An antibody Fv against a DUF6678 family protein

A tryptophan in a surface loop was the most distinctive residue of this site on a DUF6678 family protein from Sphingomonadaceae. Nearby lay a strand carrying two adjacent glutamines and a loop with a leucine beside a glutamate. All structures and binding effects here came from computation rather than measurement.

Target sequence: MVDLNNELEKARRAVRRDYAGSLMSSTKWRETLTILGAMEPTIRRVAVKFVDANAPQQMQLPWLSTPHDFADSLEVGPFPLLSIEWMEIPSLVRFPRPNNVPAEDYIQDVTAIRAALERLGKKLPLENTPTGLKIMGHIAAYNQPTDN

Starting Fv: VH: EVQLQQSGPELVQPGASVKISCKTSGYTFTINVIHWVKQSHGKSLEWIGGISPRSGRTSYKQSFKDKATLTVDKSSSTAYMELNSLTSEDSAVYYCATKNGEYWGQGTLVTVSA VL: DILLTQSPAILSVSPGERVSFSCRASQSIYSYLHWFQQRINGSPRLLIEYATKLASGIPSRFSGSGSGTDFTLTINSVESEDIADYYCQQRYNLPFTFGSGTKLEIK

Predicted structure:
């Protein structure tokens, strides 16, 4: 519990330092993750770029957790919703299989996913990419930060 | 201080099962995901899987999906790994660890003898 | 699965020498690489996280560098207590994987 408050404050400082504005509130993220978690077929992989990270983290779909402003994951544990710079849902996920069996190709229907998110009736910052559907959390700063 | 205390060594017969415990203490809140790692004698470390103590959700390396079962008991802050249908290839030291490996258990030696 | 190749398998150096350990990934893992030390009969010990960040309580003679596919752990001045096996681990994508390790010996 103490460490989660520290993680939230770290994320707030990074957002203020490095980003020009926020496109998603905790409420919008919670509604978004609720819809994504209920999708059929199941969303099995996403990429999440965290504030302060140099690259996206590949992970299973995070789930809503406590405290209210947090999601949870197996790859990184609990994290503040505002720490999501962006999340991408790839249209194709490849799972290697053992014993020379060809990899499993798993399709994530980003058209259906986008439609489900749009039915929320809120303006969500969605971007189609060549590889999937991206949900933008923050707008990157135009100028370099002065220091870490 | 944070500690991951594992159960003691196991000597078992082929075909049996074993359940290894990993009791956490200290800064236990910061240990939300527990990973399990296998180290066969003279070989590298191999990730088995992980479990979120808060939700009980798990992920396994494909090769361990039918071999290992990860569980938690939130009330005792203890994680468990059960290995089933043991063979000599399962003889190894097994570790529990925090998410980035900040803290590790002392290891549990499992020896499977015919 | 992301393969991590560590080289060489064994490093043999004198006390006080600078030594470097190599870890190469089969695909870009950006900076999602961690380094561990394992002394004989011991558990792994985190040395470096995210390629370059020194873990808590680790002496400053240890450092990490690299990104993408090529990573290096360096001990600036080797001490006798550094006799151990050294492993890299990627945590970019499941399943998480380790390198095969490099054994450090002191002459």
């Amino acid at each position: 519990m103490v460490d989660l408050n520290n993680e939230l404050e770290k994320a707030r400082r990074a957002v203020r330092r490095d980003y020009a504005g926020s496109l998603m509130s905790s409420t919008k993220w919670r509604e978004t993750l609720t819809i994504l978690g209920a999708m059929e077929p199941t969303i099995r992989r996403v990429a999440v770029k965290f504030v302060d990270a140099n690259a996206p983290q590949q992970m299973q779909l995070p789930w809503l957790s406590t405290p209210h402003d947090f999601a949870d994951s197996l790859e990184v544990g609990p994290f503040p919703l505002l720490s999501i710079e962006w999340m991408e849902i790839p249209s194709l996920v490849r799972f290697p299989r053992p014993n020379n069996v060809p990899a499993e190709d798993y399709i994530q229907d980003v058209t259906a996913i986008r439609a489900a998110l749009e039915r929320l009736g809120k303006k969500l910052p969605l971007e189609n990419t060549p590889t999937g559907l991206k949900i933008m959390g923050h707008i990157a700063a135009y100028n370099q930060p002065t220091d870490n | 201080e944070v500690q991951l205390q594992q159960s003691g060594p196991e000597l078992v017969q082929p075909g049996a099962s074993v359940k290894i415990s990993c009791k956490t203490s200290g800064y236990t809140f910061t240990i939300n995901v527990i990973h399990w790692v296998k180290q066969s004698h003279g070989k590298s470390l191999e990730w088995i899987g992980g479990i979120s103590p808060r939700s009980g959700r798990t992920s396994y390396k494909q090769s361990f999906k039918d071999k290992a079962t990860l569980t938690v008991d939130k009330s005792s802050s203890t994680a468990y790994m059960e290995l089933n249908s043991l063979t000599s290839e399962d003889s190894a030291v097994y570790y529990c660890a925090t998410k980035n490996g900040e803290y590790w258990g002392q290891g549990t030696l499992v020896t499977v003898s015919a | 699965d992301i393969l991590l190749t560590q080289s060489p398998a064994i490093l043999s150096v004198s006390p006080g020498e600078r030594v470097s350990f190599s870890c190469r990934a089969s695909q870009s893992i950006y900076s999602y690489l961690h380094w561990f030390q394992q002394r004989i009969n011991g558990s792994p010990r985190l040395l470096i996280e995210y390629a370059t960040k020194l873990a808590s309580g680790i002496p400053s003679r240890f450092s990490g560098s690299g990104s993408g596919t090529d990573f290096t752990l360096t001990i600036n001045s080797v001490e006798s207590e550094d006799i151990a096996d050294y492993y890299c681990q990627q945590r970019y994508n499941l399943p998480f994987t380790f390198g095969s390790g490099t054994k450090l010996e002191i002459k």

Numbering runs sequentially along each chain, without an antibody scheme. Initially, heavy CDR-H2 gathered around the target's Trp63, while light CDR-L1 and CDR-L3 met its Ala55, Gln57, Gln58 and Glu75. Each step made one substitution in the reference, meaning the best design so far.

The first step, heavy R54D in CDR-H2, had a strongly negative predicted binding outlook. Arg54 had hydrogen-bonded to the target's Ser65 and Thr66, and with aspartate no reliable pose emerged. The shorter side chain probably could not reach those partners, and its charge may have been unwelcome near the target's Asp72.

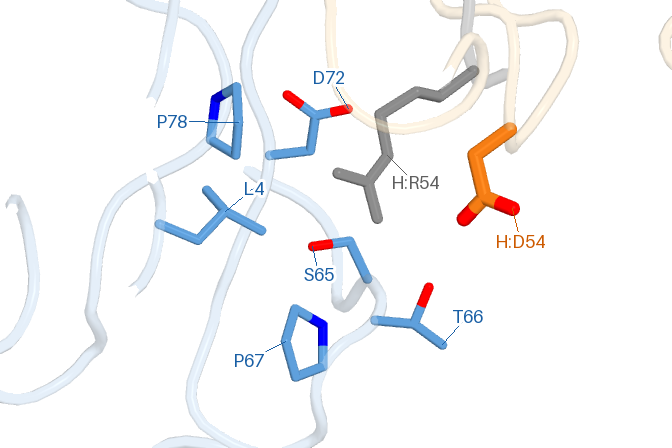
Heavy R54D near the target's Ser65, Thr66 and Asp72, with the old side chain gray, the new one orange and target residues blue. Throughout, dashed lines are the polar contacts of just the one model drawn; the discussion ignores those that don't recur across predictions.

Heavy R57Y, in the same loop, was predicted to be sharply affinity-lowering. Arg57 had rested against the target's Trp63, whereas the tyrosine variant could not be placed with confidence. A flexible, cationic side chain can lie along an indole ring in ways a rigid phenol may not.

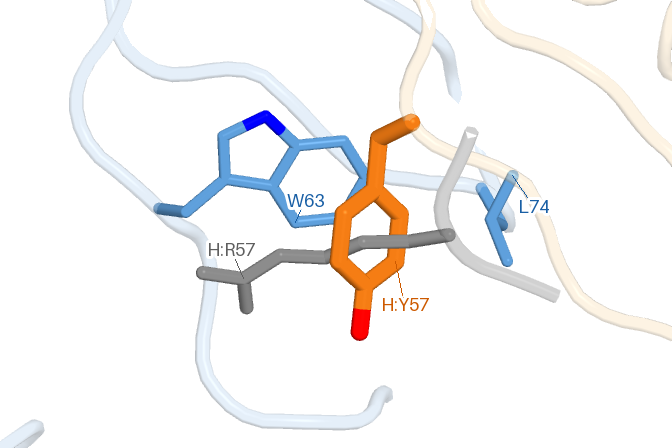
Heavy R57Y beside the target's Trp63 and Leu74.

Light L94R, in CDR-L3, hindered modelled binding severely. Leu94 had packed against the target's Glu75, so arginine might have offered a salt bridge, but no dependable complex resulted. Its length, or repulsion from the target's nearby Arg45, could have been responsible.

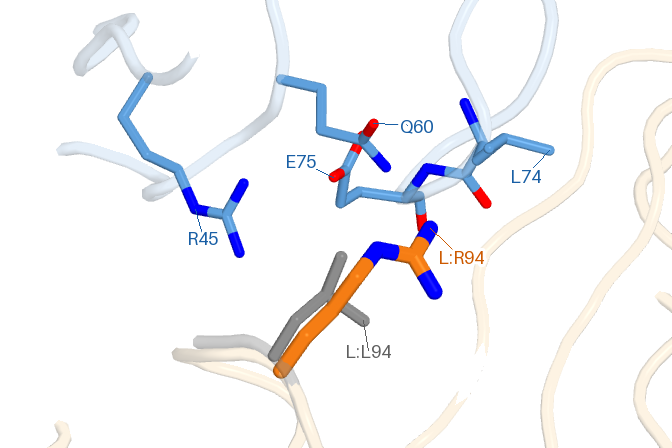
Light L94R, laid onto the earlier design's pose, with the target's Arg45, Gln60, Leu74 and Glu75.

Once light N93S was introduced, the Fv became a much tighter binder in the prediction. Asn93 had only packed against the target's Gln58; serine kept that contact and added a hydrogen bond. Light Tyr92 also settled against the target's Gln57, the light Leu94 backbone bonded to its Arg45, and heavy Arg54 reached its Pro78. The smaller side chain seemingly let CDR-L3 seat better. This design became the reference.

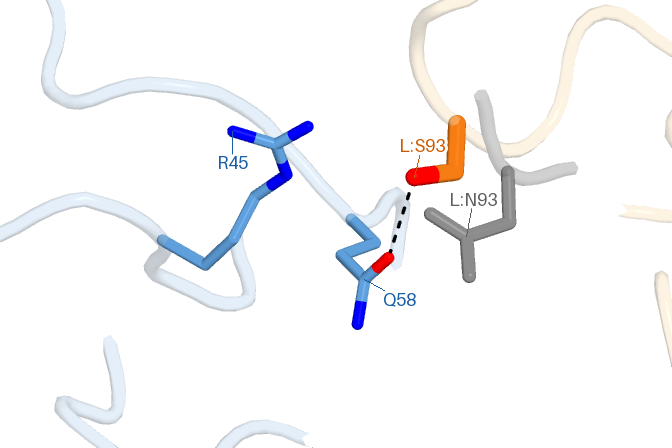
Light N93S with the target's Gln58 and Arg45.

For heavy R57A, the computed outlook was negative. Alanine still touched the target's Trp63, but heavy Arg54 lost its packing on Pro78. Since both a ring and a methyl group had fallen short, arginine's reach and charge probably suited this position.

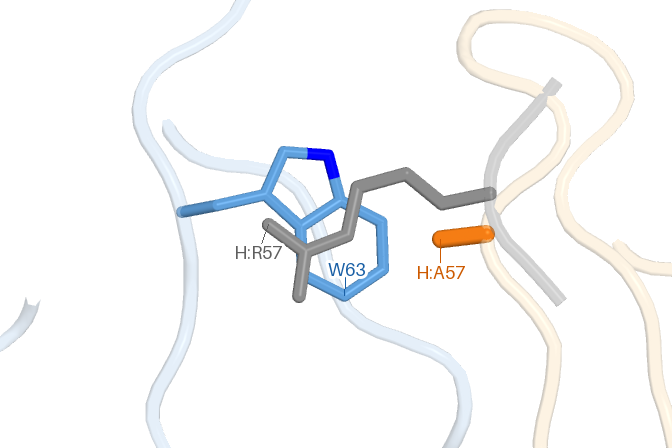
Heavy R57A beside the target's Trp63.

Light Y32V, in CDR-L1, was classed as strongly affinity-lowering in the model. Tyr32 had hydrogen-bonded to the backbone of the target's Ala55 and lain across Ala55, Pro56 and Gln57. Valine merely grazed Gln57. Light Tyr30 picked up Pro56, apparently too little compensation for losing both ring and hydroxyl.

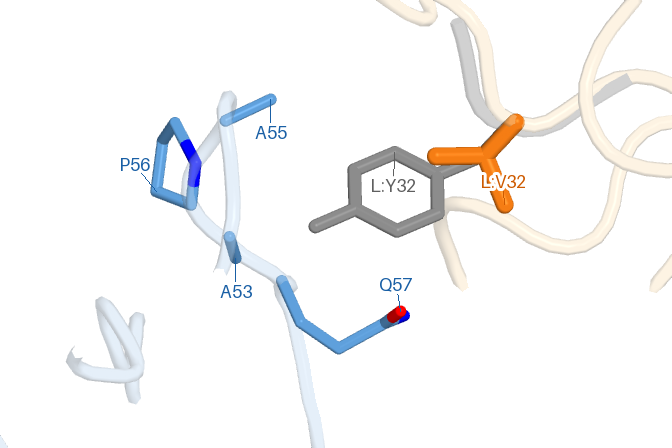
Light Y32V facing the target's Ala55, Pro56 and Gln57.

Light Y32E greatly hindered predicted binding. In place of tyrosine's packing and hydrogen bond, glutamate gave no trustworthy pose. Together with valine, this suggested that the target's Ala55 to Gln57 stretch needed a broad ring with a polar tip.

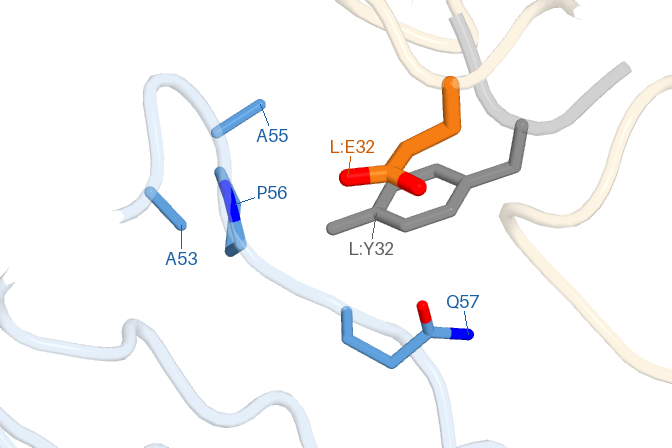
Light Y32E alongside the target's Ala53, Ala55, Pro56 and Gln57.

With light Y92N in CDR-L3, the Fv was expected to bind far more weakly. Tyr92 had packed on the target's Gln57 and Gln58. Asparagine made a backbone hydrogen bond to Gln57 but packed only on Gln58, and light Ser93 lost its own packing there. The ring probably supplied surface that a small amide could not.

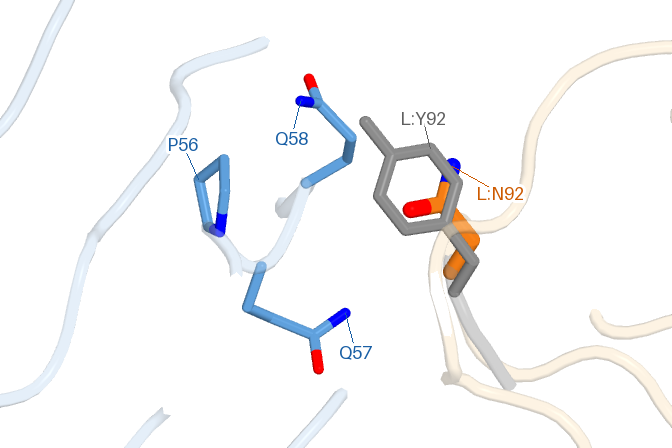
Light Y92N by the target's Pro56, Gln57 and Gln58.

The predicted outlook for light F96L, further along CDR-L3, was very poor. Phe96 had pressed against the target's Glu75, while leucine held no lasting contact, and heavy Arg54 again left Pro78. Hydrophobicity alone seemed insufficient without the reach of the ring.

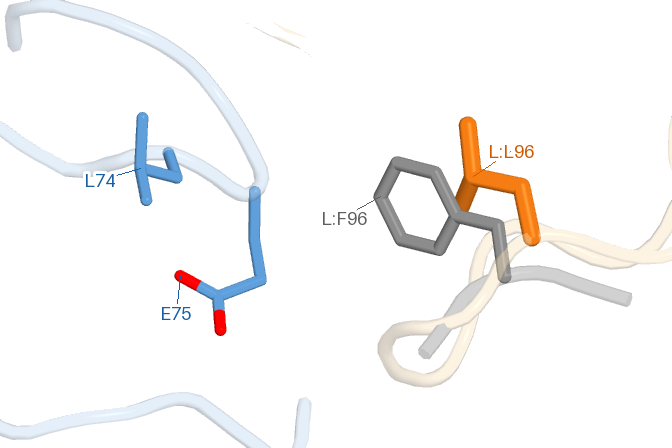
Light F96L near the target's Leu74 and Glu75.

Heavy S59H, in CDR-H2, was computed to lower affinity. Serine had hydrogen-bonded to the target's Gln60, and histidine kept such a bond while adding packing. The contacts therefore did not explain the loss.

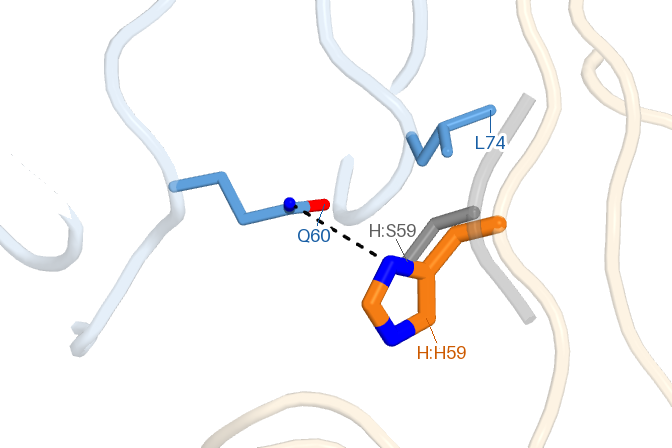
Heavy S59H with the target's Gln60 and Leu74.

Heavy I51Y, also in CDR-H2, hindered modelled binding. Isoleucine and tyrosine alike only brushed the target's Leu74, but their neighbours changed partners: heavy Arg54 and Ser55 gained contacts with the target's Asp72, while heavy Ser52 lost its packing on Trp63. The larger residue may have reshaped the loop unfavorably.

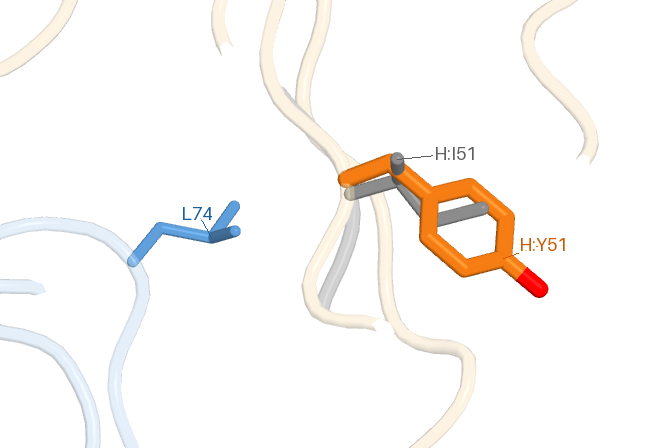
Heavy I51Y near the target's Leu74.

Light Y92Q made the Fv a far weaker predicted binder. Where tyrosine had packed firmly, glutamine only skimmed the target's Pro56, Gln57 and Gln58. The light Leu94 backbone bond to Arg45 and heavy Arg54's packing on Pro78 also disappeared. Neither amide could replace the ring, which may have steadied CDR-L3 as well.

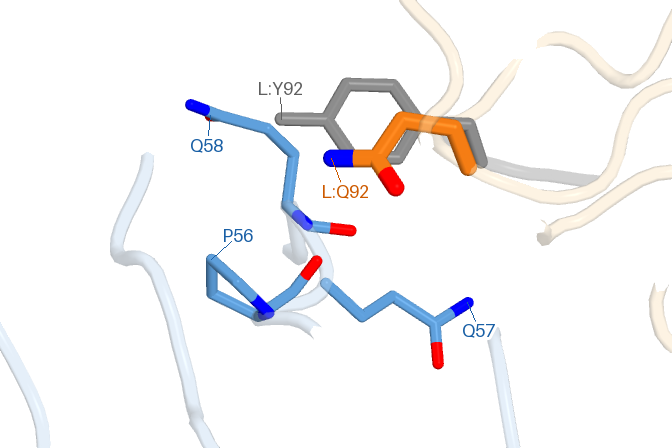
Light Y92Q facing the target's Pro56, Gln57 and Gln58.

Light R91G, in CDR-L3, had a positive computed outlook. Arg91 had bonded to the target's Gln57 through its backbone, and glycine did the same, although light Leu94 lost packing on Gln60. No new contact accounted for the gain; removing a bulky, charged side chain may have eased crowding. The substitution joined N93S in the reference.

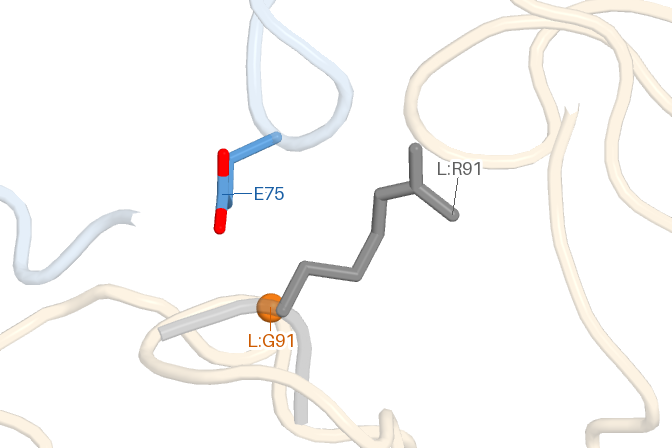
Light R91G with the target's Glu75.

Heavy I31D, in CDR-H1, was predicted to enhance affinity. Ile31 had packed on the target's Val2 and Leu4. Aspartate gave up Val2 but kept Leu4 and hydrogen-bonded to its backbone, while heavy Val33 gained packing on the target's Gly77 and heavy Arg54 on its Thr66. These gains apparently outweighed the like charge of the target's nearby Asp3, and the substitution was carried forward.

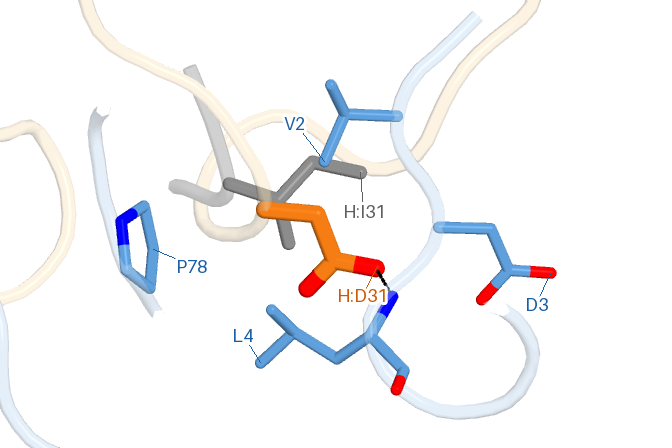
Heavy I31D beside the target's Val2, Asp3 and Leu4.

Light G91A was essentially binding-neutral in the model. Alanine preserved the backbone bond to the target's Gln57. Heavy Glu102 gained a bond to the backbone of the target's Met1, while light Tyr32 and Tyr92 lost theirs to Gln57. A methyl group thus seemed tolerable, but the reference kept glycine.

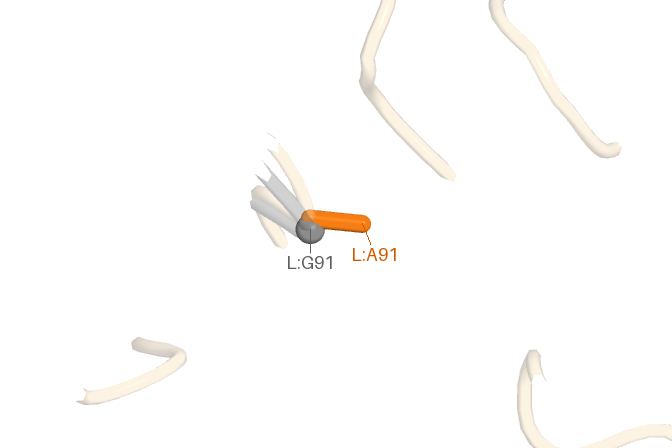
Light G91A, with no target residue close enough to be drawn.

The best design combined light N93S, light R91G and heavy I31D. It had a confidently modelled interface and was predicted to bind far better than the starting Fv.

Final Fv: VH: EVQLQQSGPELVQPGASVKISCKTSGYTFTDNVIHWVKQSHGKSLEWIGGISPRSGRTSYKQSFKDKATLTVDKSSSTAYMELNSLTSEDSAVYYCATKNGEYWGQGTLVTVSA VL: DILLTQSPAILSVSPGERVSFSCRASQSIYSYLHWFQQRINGSPRLLIEYATKLASGIPSRFSGSGSGTDFTLTINSVESEDIADYYCQQGYSLPFTFGSGTKLEIK

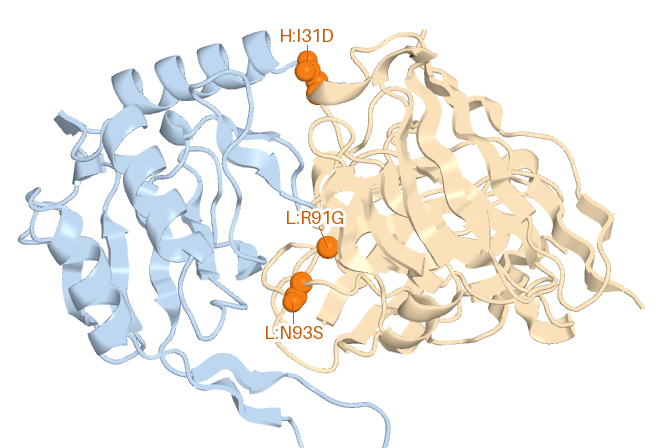
The whole final complex, with the target pale blue, the Fv pale orange and side chains that differ from the start as orange spheres.

On the light chain, the predictions favored aromatic rings: Tyr32 and Tyr92 over the target's Ala55 to Gln58 stretch, and Phe96 against its Glu75. Leu94 was preferred to arginine beside that glutamate. Small residues suited the positions flanking Tyr92, with serine at 93 bonding to the target's Gln58 and glycine or alanine at 91, where the backbone made the contact.

On the heavy chain, the predictions favored Arg54 reaching the target's Thr66, Arg57 against its Trp63, Ser59 at its Gln60, and Asp31 accepting a hydrogen bond from its Leu4 backbone. They argued against trading the light-chain rings for aliphatic or polar side chains, replacing either CDR-H2 arginine, and adding bulk at heavy positions 51 and 59.